# An antibody Fv against the J domain of Pasteurella multocida HscB

The starting design was an antibody Fv whose heavy-chain loops lay across the helices and an adjoining loop of its target, the J domain of the co-chaperone protein HscB homolog from Pasteurella multocida. All structures and changes in binding described here were predicted, not measured.

Target sequence: NPFNIFDLPVDFHVDQATLSARYLALQKSLHPDNFTTHSAQEQRLAMQRSAEVNDALQILKDPILRAETIIAI

Starting design: VH: EVQLVQSGAEVKKPGSSVKVSCKASGYLSNFNSIHWVRQAPGQGLEWIGEIFPFFGIAKYNQKFKDRATLTVDKSTSTAYMELSSLRSEDTAVYYCARKDLLLPNASIPVWGQGTLVTVSS VL: DIQMTQSPSSVSASVGDRVTITCKASQSISDSLAWYQQKPGKSPKLLIYKASNLQSGVPSRFSDSGSGTDFTLTISSLQPEDFATYFCQQNFSDPYTFGGGTKVEIK

Computed backbone of the complex, before any changes:
């Protein structure tokens, strides 16, 4: 659920400033520089999580994808 | 207000392991991380590591990386710190502390009550 | 590892006194410094974050000055509830490290 990823209520209205700030906070924590000494498995997991955050952002930025996601919930 | 409640005091023998729990009274969001810090009697504070519930990955102080394991059970909002191969110098109060990633980096405002772990032969 | 050197280790002071506590980092940490207060048997309480920002609910008699490597916590007029141990912490670089603490005692 992309709303849950950003700790947002399930609502068609999404405050874009809040979404952007939360996106940047998660990506800062997932930045590859934080994991250079971690195992290859851990680095792959961080990359998977980063991709999930990116996908969730794209869904919530697009009014059509956002609406489709709300309906599927 | 979110509170962190830790498991009770433990007495352990050298060479054994301890697992301390840290339950959040509310929801642990993807924007929370849990830090673990210890304080030996009469001593300062020492950072053990940090775990992010969303990632399922922990960062460790290198001093502890071979002996410490941090985990989170998101369904129960409970973080765990396990320390193996215990020695007498591991005797300390162990704190969990919750950081909100949306707050400035120098801010860890929410701390558990502490768990005394005593390692004696 | 960034070493945080805190001084003095203790200070005896009276209510109303101005108290200063210094914290020195072994390398620049920019403004990534926090100050905590800890009373016996209690967990640390955040006072100041990012070097100059007072945590909500913390009295204005607490302040910080400095950046880079040298930081000073000031209590402008010591109150009875301020007798505690104070720690600085850097969160610029892993592992996050704490100063050794300064015990502020009534005299």
């Amino acid at each position: 659920n992309p709303f849950n990823i950003f700790d947002l209520p399930v609502d068609f209205h999404v405050d874009q400033a809040t979404l952007s700030a939360r996106y940047l906070a998660l990506q800062k924590s997932l930045h590859p520089d934080n994991f250079t000494t971690h195992s290859a498995q851990e680095q792959r997991l961080a990359m998977q999580r980063s991709a999930e955050v990116n996908d969730a952002l794209q869904i919530l930025k697009d009014p059509i994808l956002r609406a489709e996601t709300i309906i599927a919930i | 207000e979110v509170q962190l409640v830790q498991s009770g005091a433990e007495v352990k023998k050298p060479g054994s392991s301890v697992k301390v729990s840290c339950k959040a009274s509310g929801y642990l969001s993807n924007f929370n991380s849990i830090h673990w810090v210890r304080q030996a009697p009469g001593q300062g504070l020492e950072w053990i590591g940090e775990i992010f519930p969303f990632f399922g990955i922990a960062k460790y102080n290198q001093k502890f990386k071979d002996r410490a394991t941090l985990t989170v059970d998101k369904s129960t909002s409970t973080a765990y710190m396990e320390l193996s191969s215990l020695r007498s110098e591991d005797t300390a109060v162990y704190y969990c502390a919750r950081k909100d990633l949306l707050l400035p980096n120098a801010s860890i405002p929410v701390w558990g009550q502490g768990t005394l772990v005593t390692v004696s032969s | 590892d960034i070493q945080m050197t805190q001084s003095p280790s203790s200070v005896s002071a009276s209510v109303g006194d101005r108290v200063t506590i210094t914290c020195k980092a072994s390398q620049s940490i920019s403004d990534s410094l926090a100050w905590y207060q800890q009373k016996p048997g209690k967990s640390p309480k955040l006072l100041i974050y990012k070097a100059s920002n007072l945590q909500s609910g913390v009295p204005s008699r607490f302040s910080d000055s400095g950046s880079g490597t040298d930081f000073t916590l000031t209590i402008s007029s010591l109150q009875p509830e301020d007798f505690a141990t104070y720690f600085c912490q850097q969160n610029f670089s892993d592992p996050y490290t704490f100063g050794g603490g300064t015990k502020v005692e009534i005299k």

The prefixes H: and L: mark the binder's heavy and light chains, and target residues have none. Numbering is sequential along each chain.

In CDR-H1, H:Asn30 hydrogen-bonded to the backbone of Ile5, while H:Phe31 lay against Phe6, Asp7, Arg22, Ala25 and Leu26. In CDR-H2, H:Phe54 touched Arg49 and Val53; H:Phe55 touched Ser29, Leu30 and Phe35; and H:Ile57 touched Phe35, Leu45 and Ala46. The backbone of H:Ala58 bonded to His38, and H:Leu102 in CDR-H3 rested on Arg22. Each trial modified the best design so far, called the template.

## CDR-H2 and the surrounding loops

Trial 1 put valine in place of H:Pro53 in CDR-H2 and tyrosine in place of L:Ser32 in CDR-L1. Neither original residue had a lasting target contact. The variant was predicted to gain affinity and became the template. The new residues also stayed off the target, but H:Phe54 gained Leu26 and H:Ile57 lost Ala46. Removing proline may have let the loop resettle, though the two mutations were not separated.

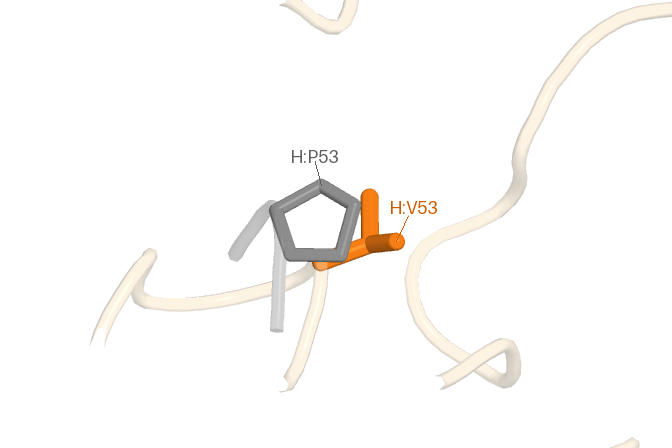
Valine in place of H:Pro53, with the old side chain gray and the new orange; target residues, blue in other close-ups, are too distant to appear. Throughout, dashed lines are the polar contacts of just the one model drawn; the text counts only contacts that most of the models share.

Trial 2 put proline in place of H:Asn30, then bonded to the backbone of Asn4 and Ile5, and threonine in place of H:Ile57, which touched Phe35, Glu42 and Leu45. The variant was modelled as binding far less tightly than the template. No reliable pose emerged. Proline cannot donate asparagine's hydrogen bonds, and threonine offers less nonpolar surface than isoleucine, so either could have been responsible.

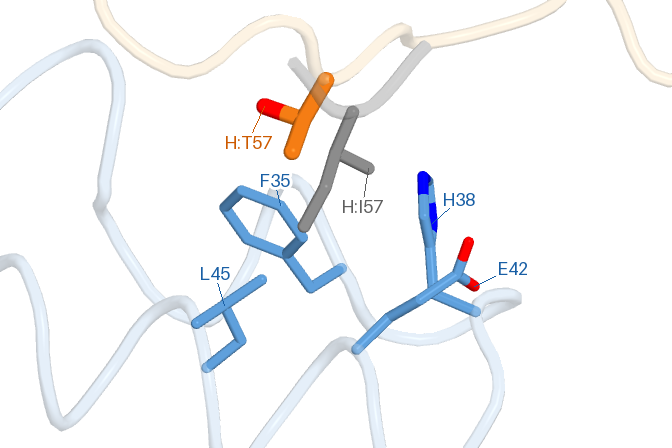
Threonine in place of H:Ile57, with target Phe35, His38, Glu42 and Leu45.

Trial 3 introduced tyrosine in place of H:Phe55, which contacted Ser29, Leu30, Phe35 and Arg49, and histidine in place of H:Lys59, which only grazed Asn34. The binder's predicted hold was stronger, and both mutations were kept. H:Tyr55 hydrogen-bonded to the backbone of Ser29 and retained the other contacts, while H:His59 settled against Asn34, Phe35 and His38. Either the added bond or the compact ring against the target loop could explain the gain.

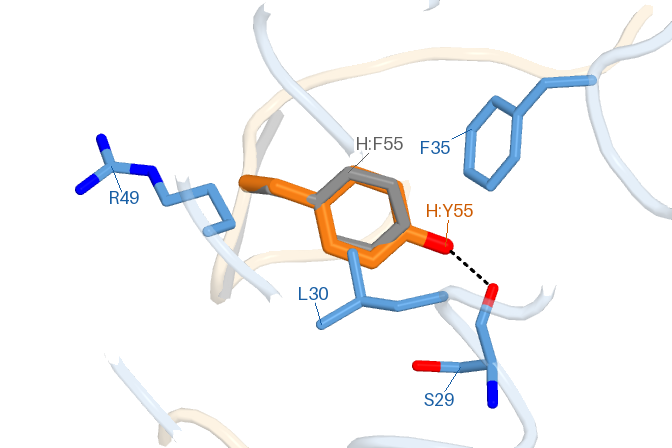
Tyrosine in place of H:Phe55, with target Ser29, Leu30, Phe35 and Arg49.

Trial 4 put tyrosine in place of H:Phe52, which rested on Ser29, and glycine in place of H:Phe54, which sat among Ile5, Leu26, Leu30, Arg49 and Val53. The binder was expected to grip far more loosely, and it could not be placed with confidence. Glycine probably left a largely hydrophobic pocket between the helices empty, although the tyrosine may have contributed.

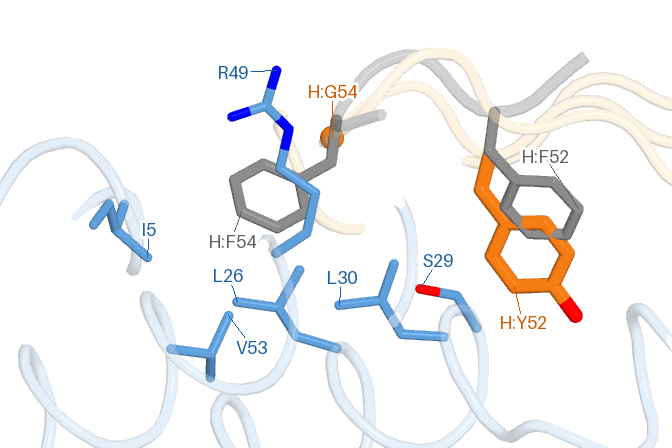
Glycine in place of H:Phe54 and tyrosine in place of H:Phe52, with target Leu26, Ser29, Leu30 and Val53.

Trial 5 changed the same two contacts, with threonine in place of H:Phe52 and leucine in place of H:Phe54. Together they made predicted binding worse. H:Thr52 had no stable partner, and H:Leu54 reached only Leu26. H:Tyr55 lost Phe35 and traded its Ser29 bond for one to Glu52, H:Ile57 lost Glu42, and H:Asn30 gained a bond to Asp7. The new polar contacts apparently did not repay the lost aromatic packing.

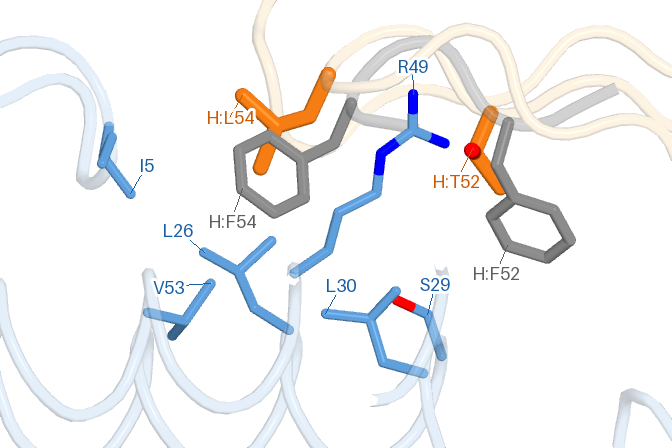
Leucine in place of H:Phe54 and threonine in place of H:Phe52, with target Leu26, Ser29, Leu30 and Val53.

## CDR-H1 and the target's N-terminal backbone

Trial 6 put isoleucine in place of H:Asn30, the partner of Asn4 and Ile5, and valine in place of H:Phe31, which spanned Phe6, Asp7, Arg22, Ala25 and Leu26. Computed affinity decreased sharply. The binder adopted a different pose, with H:Ile30 on Asn54 and H:Val31 on Ala51, suggesting that the original pair had helped fix its orientation.

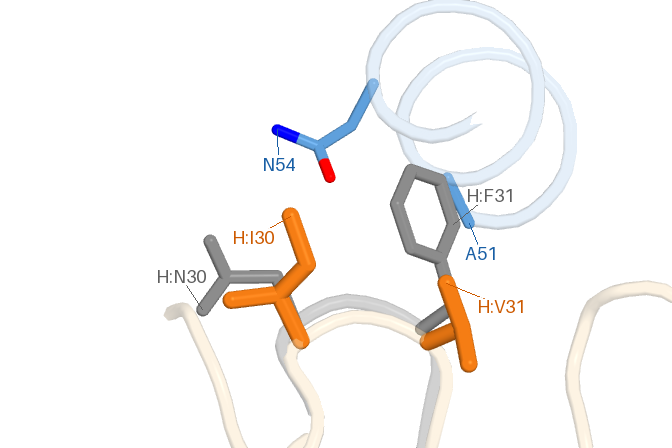
Valine in place of H:Phe31 and isoleucine in place of H:Asn30, with target Ala51 and Asn54 and the old binder laid onto the new pose.

Trial 7 combined arginine in place of the backbone-binding H:Asn30 with glutamine in place of H:His59, which lay against Asn34, Phe35 and His38. The variant was predicted to lose much of its affinity, and its pose was unresolved. Arginine may be too long to reproduce asparagine's close bonds, but the missing histidine ring could also have mattered.

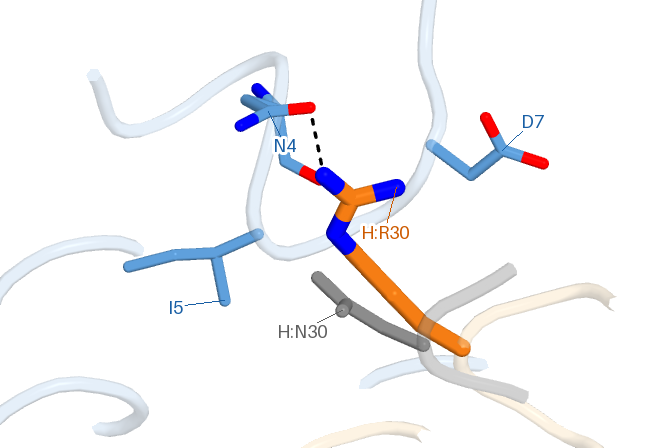
Arginine in place of H:Asn30, with target Asn4, Ile5 and Asp7.

Trial 8 put threonine in place of H:Asn30 and phenylalanine in place of H:Tyr55. Both old residues bonded to target backbone, the former at Asn4 and Ile5, the latter at Ser29. In the model, the variant bound far less tightly and found no convincing pose. Phenylalanine had served in the starting design, so suspicion fell on threonine, which is polar but has a shorter reach than asparagine.

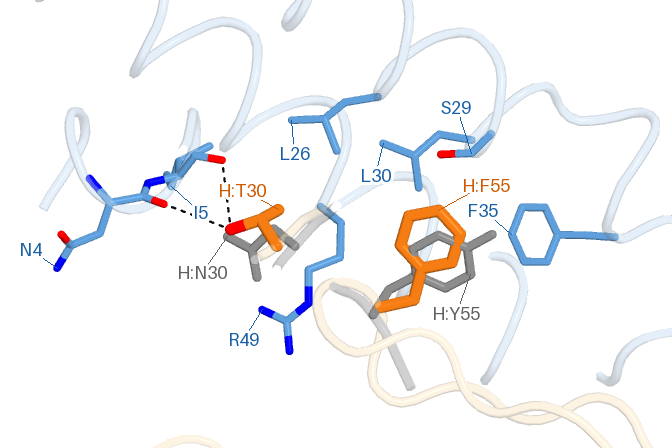
Phenylalanine in place of H:Tyr55 and threonine in place of H:Asn30, with target Asn4, Ile5, Ser29 and Phe35.

## CDR-L3

Trial 9 put asparagine in place of L:Asp94, which had no persistent target contact. The computed hold was stronger, and the variant became the template. L:Asn94 made no steady contact either. The mutation removed a negative charge, but the contacts did not explain the gain.

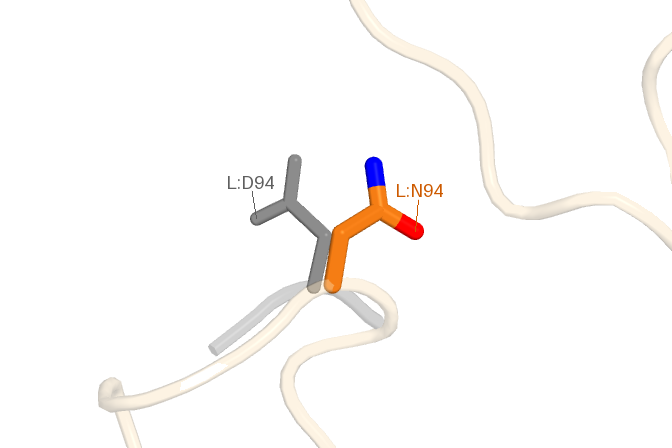
Asparagine in place of L:Asp94, with no target residue near enough to draw.

## The target's helical face and Phe35 loop

Trial 10 put arginine in place of H:Phe54, which filled the hydrophobic pocket and now bonded to Arg49 through its own backbone. It also put lysine in place of H:His59, whose loop contacts now included a bond to the backbone of Asn34. The predicted grip was far looser, with no dependable pose. Lysine had been tolerated earlier, so the likelier cause was a positive charge placed among nonpolar residues and beside Arg49.

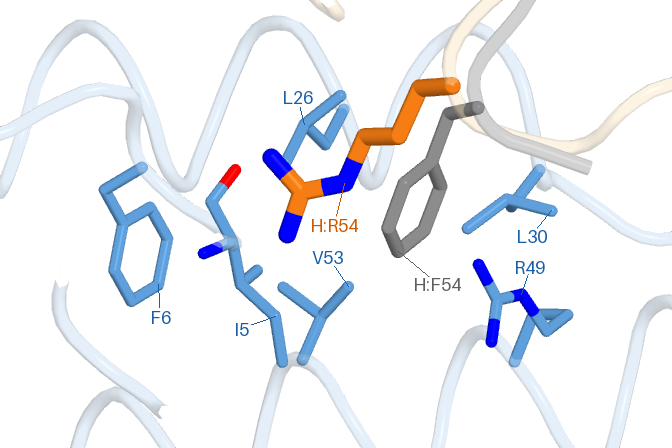
Arginine in place of H:Phe54, laid onto the earlier design's pose, with target Ile5, Leu26, Leu30, Arg49 and Val53.

Trial 11 introduced arginine in place of H:Tyr27, a CDR-H1 residue that brushed Asp7, and threonine in place of H:Ile57, which contacted Phe35, Glu42 and Leu45. The pair made modelled binding far worse. H:Arg27 still only brushed Asp7, forming no salt bridge. H:Thr57 scarcely reached Glu42, and H:Phe54 lost its bond to Arg49. Lost packing on Phe35 and Leu45 was a plausible cause, consistent with trial 2.

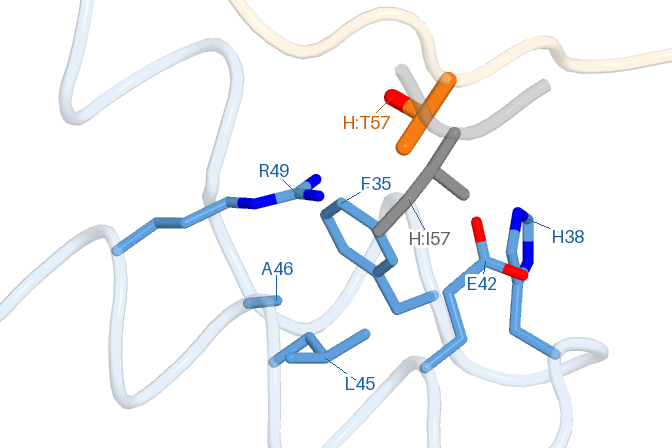
Threonine in place of H:Ile57, with target Phe35, Glu42, Leu45 and Arg49.

Trial 12 put asparagine in place of H:His59, which bonded to the backbone of Asn34 and lay against Asn34, Phe35 and His38. Predicted affinity decreased. H:Asn59 made only a hydrogen bond to His38. This lone mutation suggested that the ring's broad fit was worth more than a small amide's polar contact.

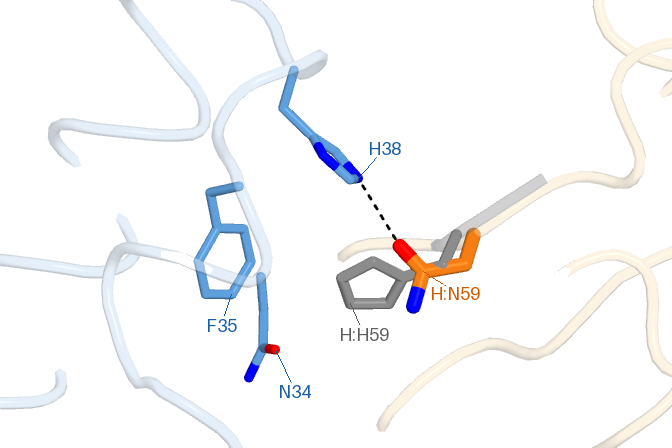
Asparagine in place of H:His59, with target Asn34, Phe35 and His38.

## CDR-H2 and CDR-H3

Trial 13 put phenylalanine in place of H:Tyr55, which bonded to Ser29 and touched Ser29, Leu30, Phe35 and Arg49, and aspartate in place of H:Asn105, a CDR-H3 residue that skimmed Lys28. The variant was predicted to gain affinity, and both mutations were carried forward. H:Phe55 kept the packing without the bond, while H:Asp105 formed a salt bridge with Lys28. The charge pair probably supplied the gain, though it was not tested alone.

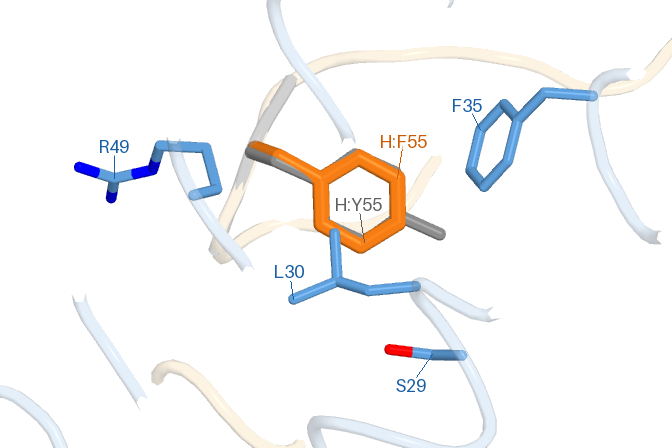
Phenylalanine in place of H:Tyr55, with target Ser29, Leu30, Phe35 and Arg49.

Trial 14 put histidine in place of H:Ala58, whose backbone bonded to His38. The variant was computed to bind far less tightly. That bond survived, and the backbone of H:Asn30 gained one to Asp7, but H:Phe54 lost its Arg49 bond and H:Phe55 left Ser29 and Leu30. The bulkier side chain seemed to have shifted CDR-H2.

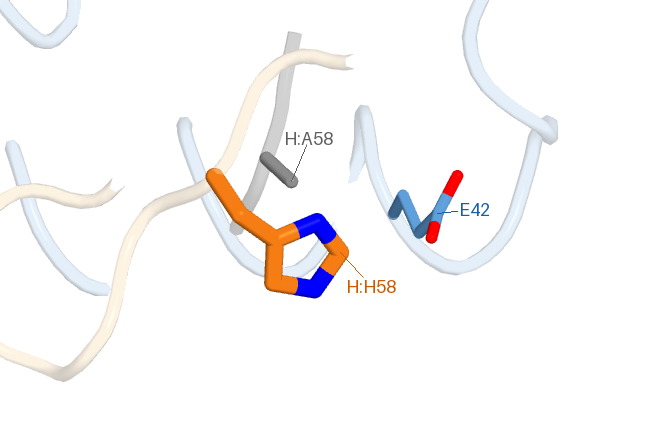
Histidine in place of H:Ala58, with target Glu42.

Trial 15 combined asparagine in place of H:Phe55, which covered Ser29, Leu30, Phe35 and Arg49, with tyrosine in place of H:Leu101, which lightly touched Ala25 and Ser29 from CDR-H3. The predicted hold was far weaker, and no trustworthy pose was found. Asparagine probably could not replace the ring's nonpolar surface, and tyrosine may have crowded the helix.

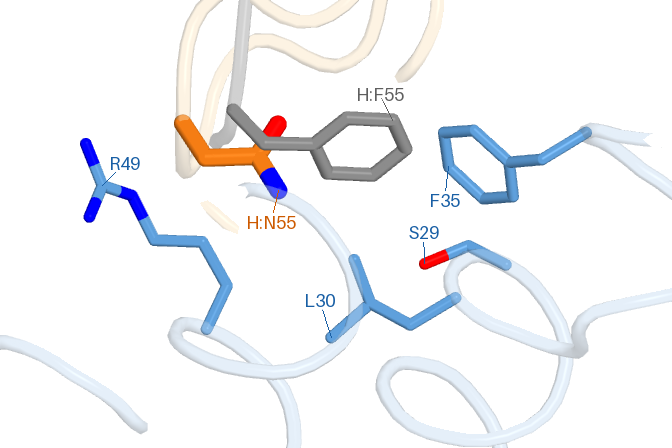
Asparagine in place of H:Phe55, with target Ser29, Leu30, Phe35 and Arg49.

Trial 16 put glutamate in place of the pocket-filling H:Phe54 and tryptophan in place of H:Phe55, its neighbour on Leu30 and Phe35. The binder was expected to grip far more loosely. H:Glu54 touched only Leu26 and made no salt bridge with Arg49. H:Trp55 left Phe35, lay on Leu26, Leu30, Arg49 and Val53, and bonded to Ser29 and Arg49. H:Ile57 lost Glu42 and Leu45, and the template's bond from H:Ser29 to Asp7 disappeared. Tryptophan apparently refilled part of the pocket at the expense of the surrounding fit.

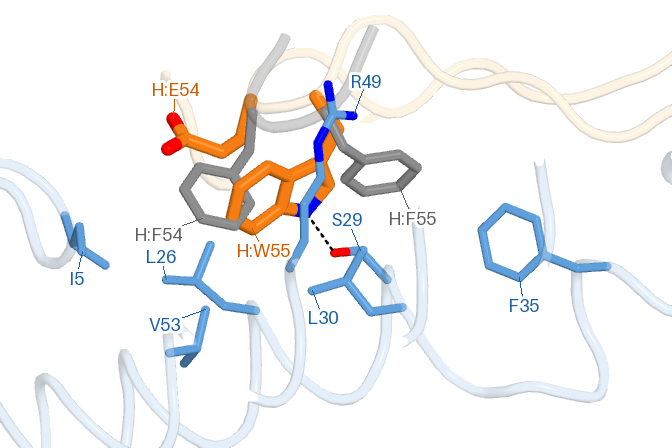
Tryptophan in place of H:Phe55 and glutamate in place of H:Phe54, with target Leu26, Leu30, Phe35, Arg49 and Val53.

Trial 17 put tyrosine in place of H:Phe54 in the same pocket, and leucine in place of H:Ile57 on Phe35, Glu42 and Leu45. These mutations made predicted binding far worse. H:Tyr54 kept the nonpolar contacts but lost Arg49, and H:Leu57 lost Glu42. Such modest contact changes only partly explained so large a fall; the hydroxyl or the altered branching may have fitted poorly.

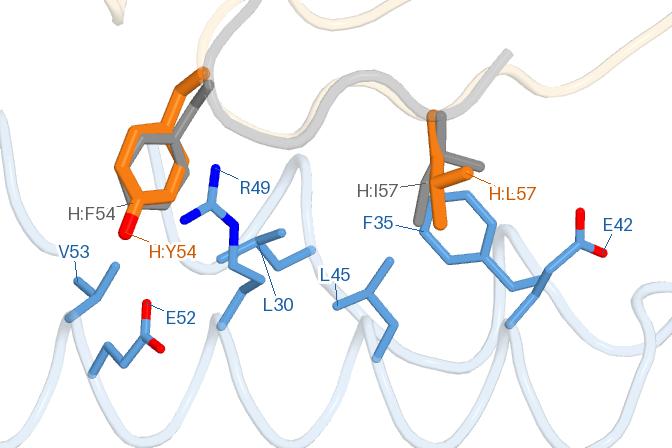
Tyrosine in place of H:Phe54 and leucine in place of H:Ile57, with target Leu30, Phe35, Glu42, Leu45 and Arg49.

## The polar contacts at Asn4, Ile5 and Lys28

Trial 18 put tyrosine in place of H:Asn30, bonded to the backbone of Asn4 and Ile5, and asparagine in place of H:Asp105, paired with Lys28. Computed affinity decreased greatly. H:Tyr30 lay against Asn4 and Ile5 without bonding, H:Asn105 hardly reached Lys28, and H:Ser29 lost its bond to Asp7. Packing seemed a poor substitute for these polar links, although the cost could not be divided between the mutations.

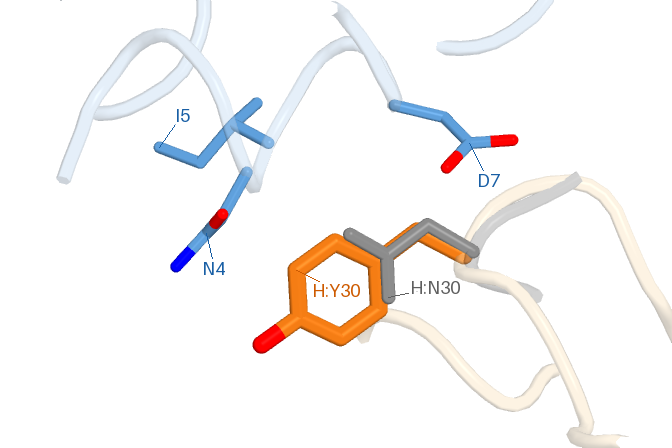
Tyrosine in place of H:Asn30, with target Asn4, Ile5 and Asp7.

## The whole interface

The best design was the template from trial 13. It had a confidently modelled interface and was predicted to bind far better than the start, from which it differed by H:Val53, H:His59, H:Asp105, L:Tyr32 and L:Asn94.

Final design: VH: EVQLVQSGAEVKKPGSSVKVSCKASGYLSNFNSIHWVRQAPGQGLEWIGEIFVFFGIAHYNQKFKDRATLTVDKSTSTAYMELSSLRSEDTAVYYCARKDLLLPDASIPVWGQGTLVTVSS VL: DIQMTQSPSSVSASVGDRVTITCKASQSISDYLAWYQQKPGKSPKLLIYKASNLQSGVPSRFSDSGSGTDFTLTISSLQPEDFATYFCQQNFSNPYTFGGGTKVEIK

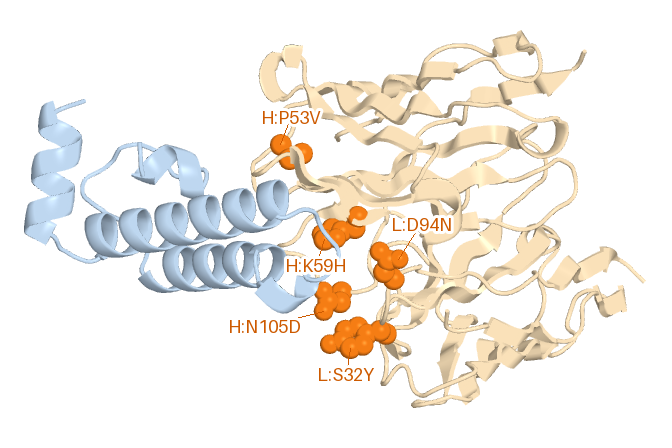
The final complex, with the target pale blue, the binder pale orange and the side chains that differ from the start as orange spheres.

The predictions favored an aromatic core supplied by the heavy chain. H:Phe31 lay between Phe6 and Leu26, H:Phe54 filled the pocket of Ile5, Leu26, Leu30, Arg49 and Val53, and phenylalanine or tyrosine at H:55 covered Leu30 and Phe35. Beside the target loop, they favored branched, nonpolar H:Ile57, small H:Ala58 and the ring of H:His59. H:Phe52 and H:Leu102 added packing on Ser29 and Arg22.

Around that core, they favored closely matched polar partners: H:Asn30 for the backbone of Asn4 and Ile5, H:Ser29 for Asp7, and H:Asp105 for Lys28. The changes to avoid were replacing H:Asn30 or H:Phe54, putting small polar residues at H:55, H:57 or H:59, and adding bulk at H:58. Of these warnings, only those at H:58 and H:59 rested on single mutations; the others were inferred from pairs.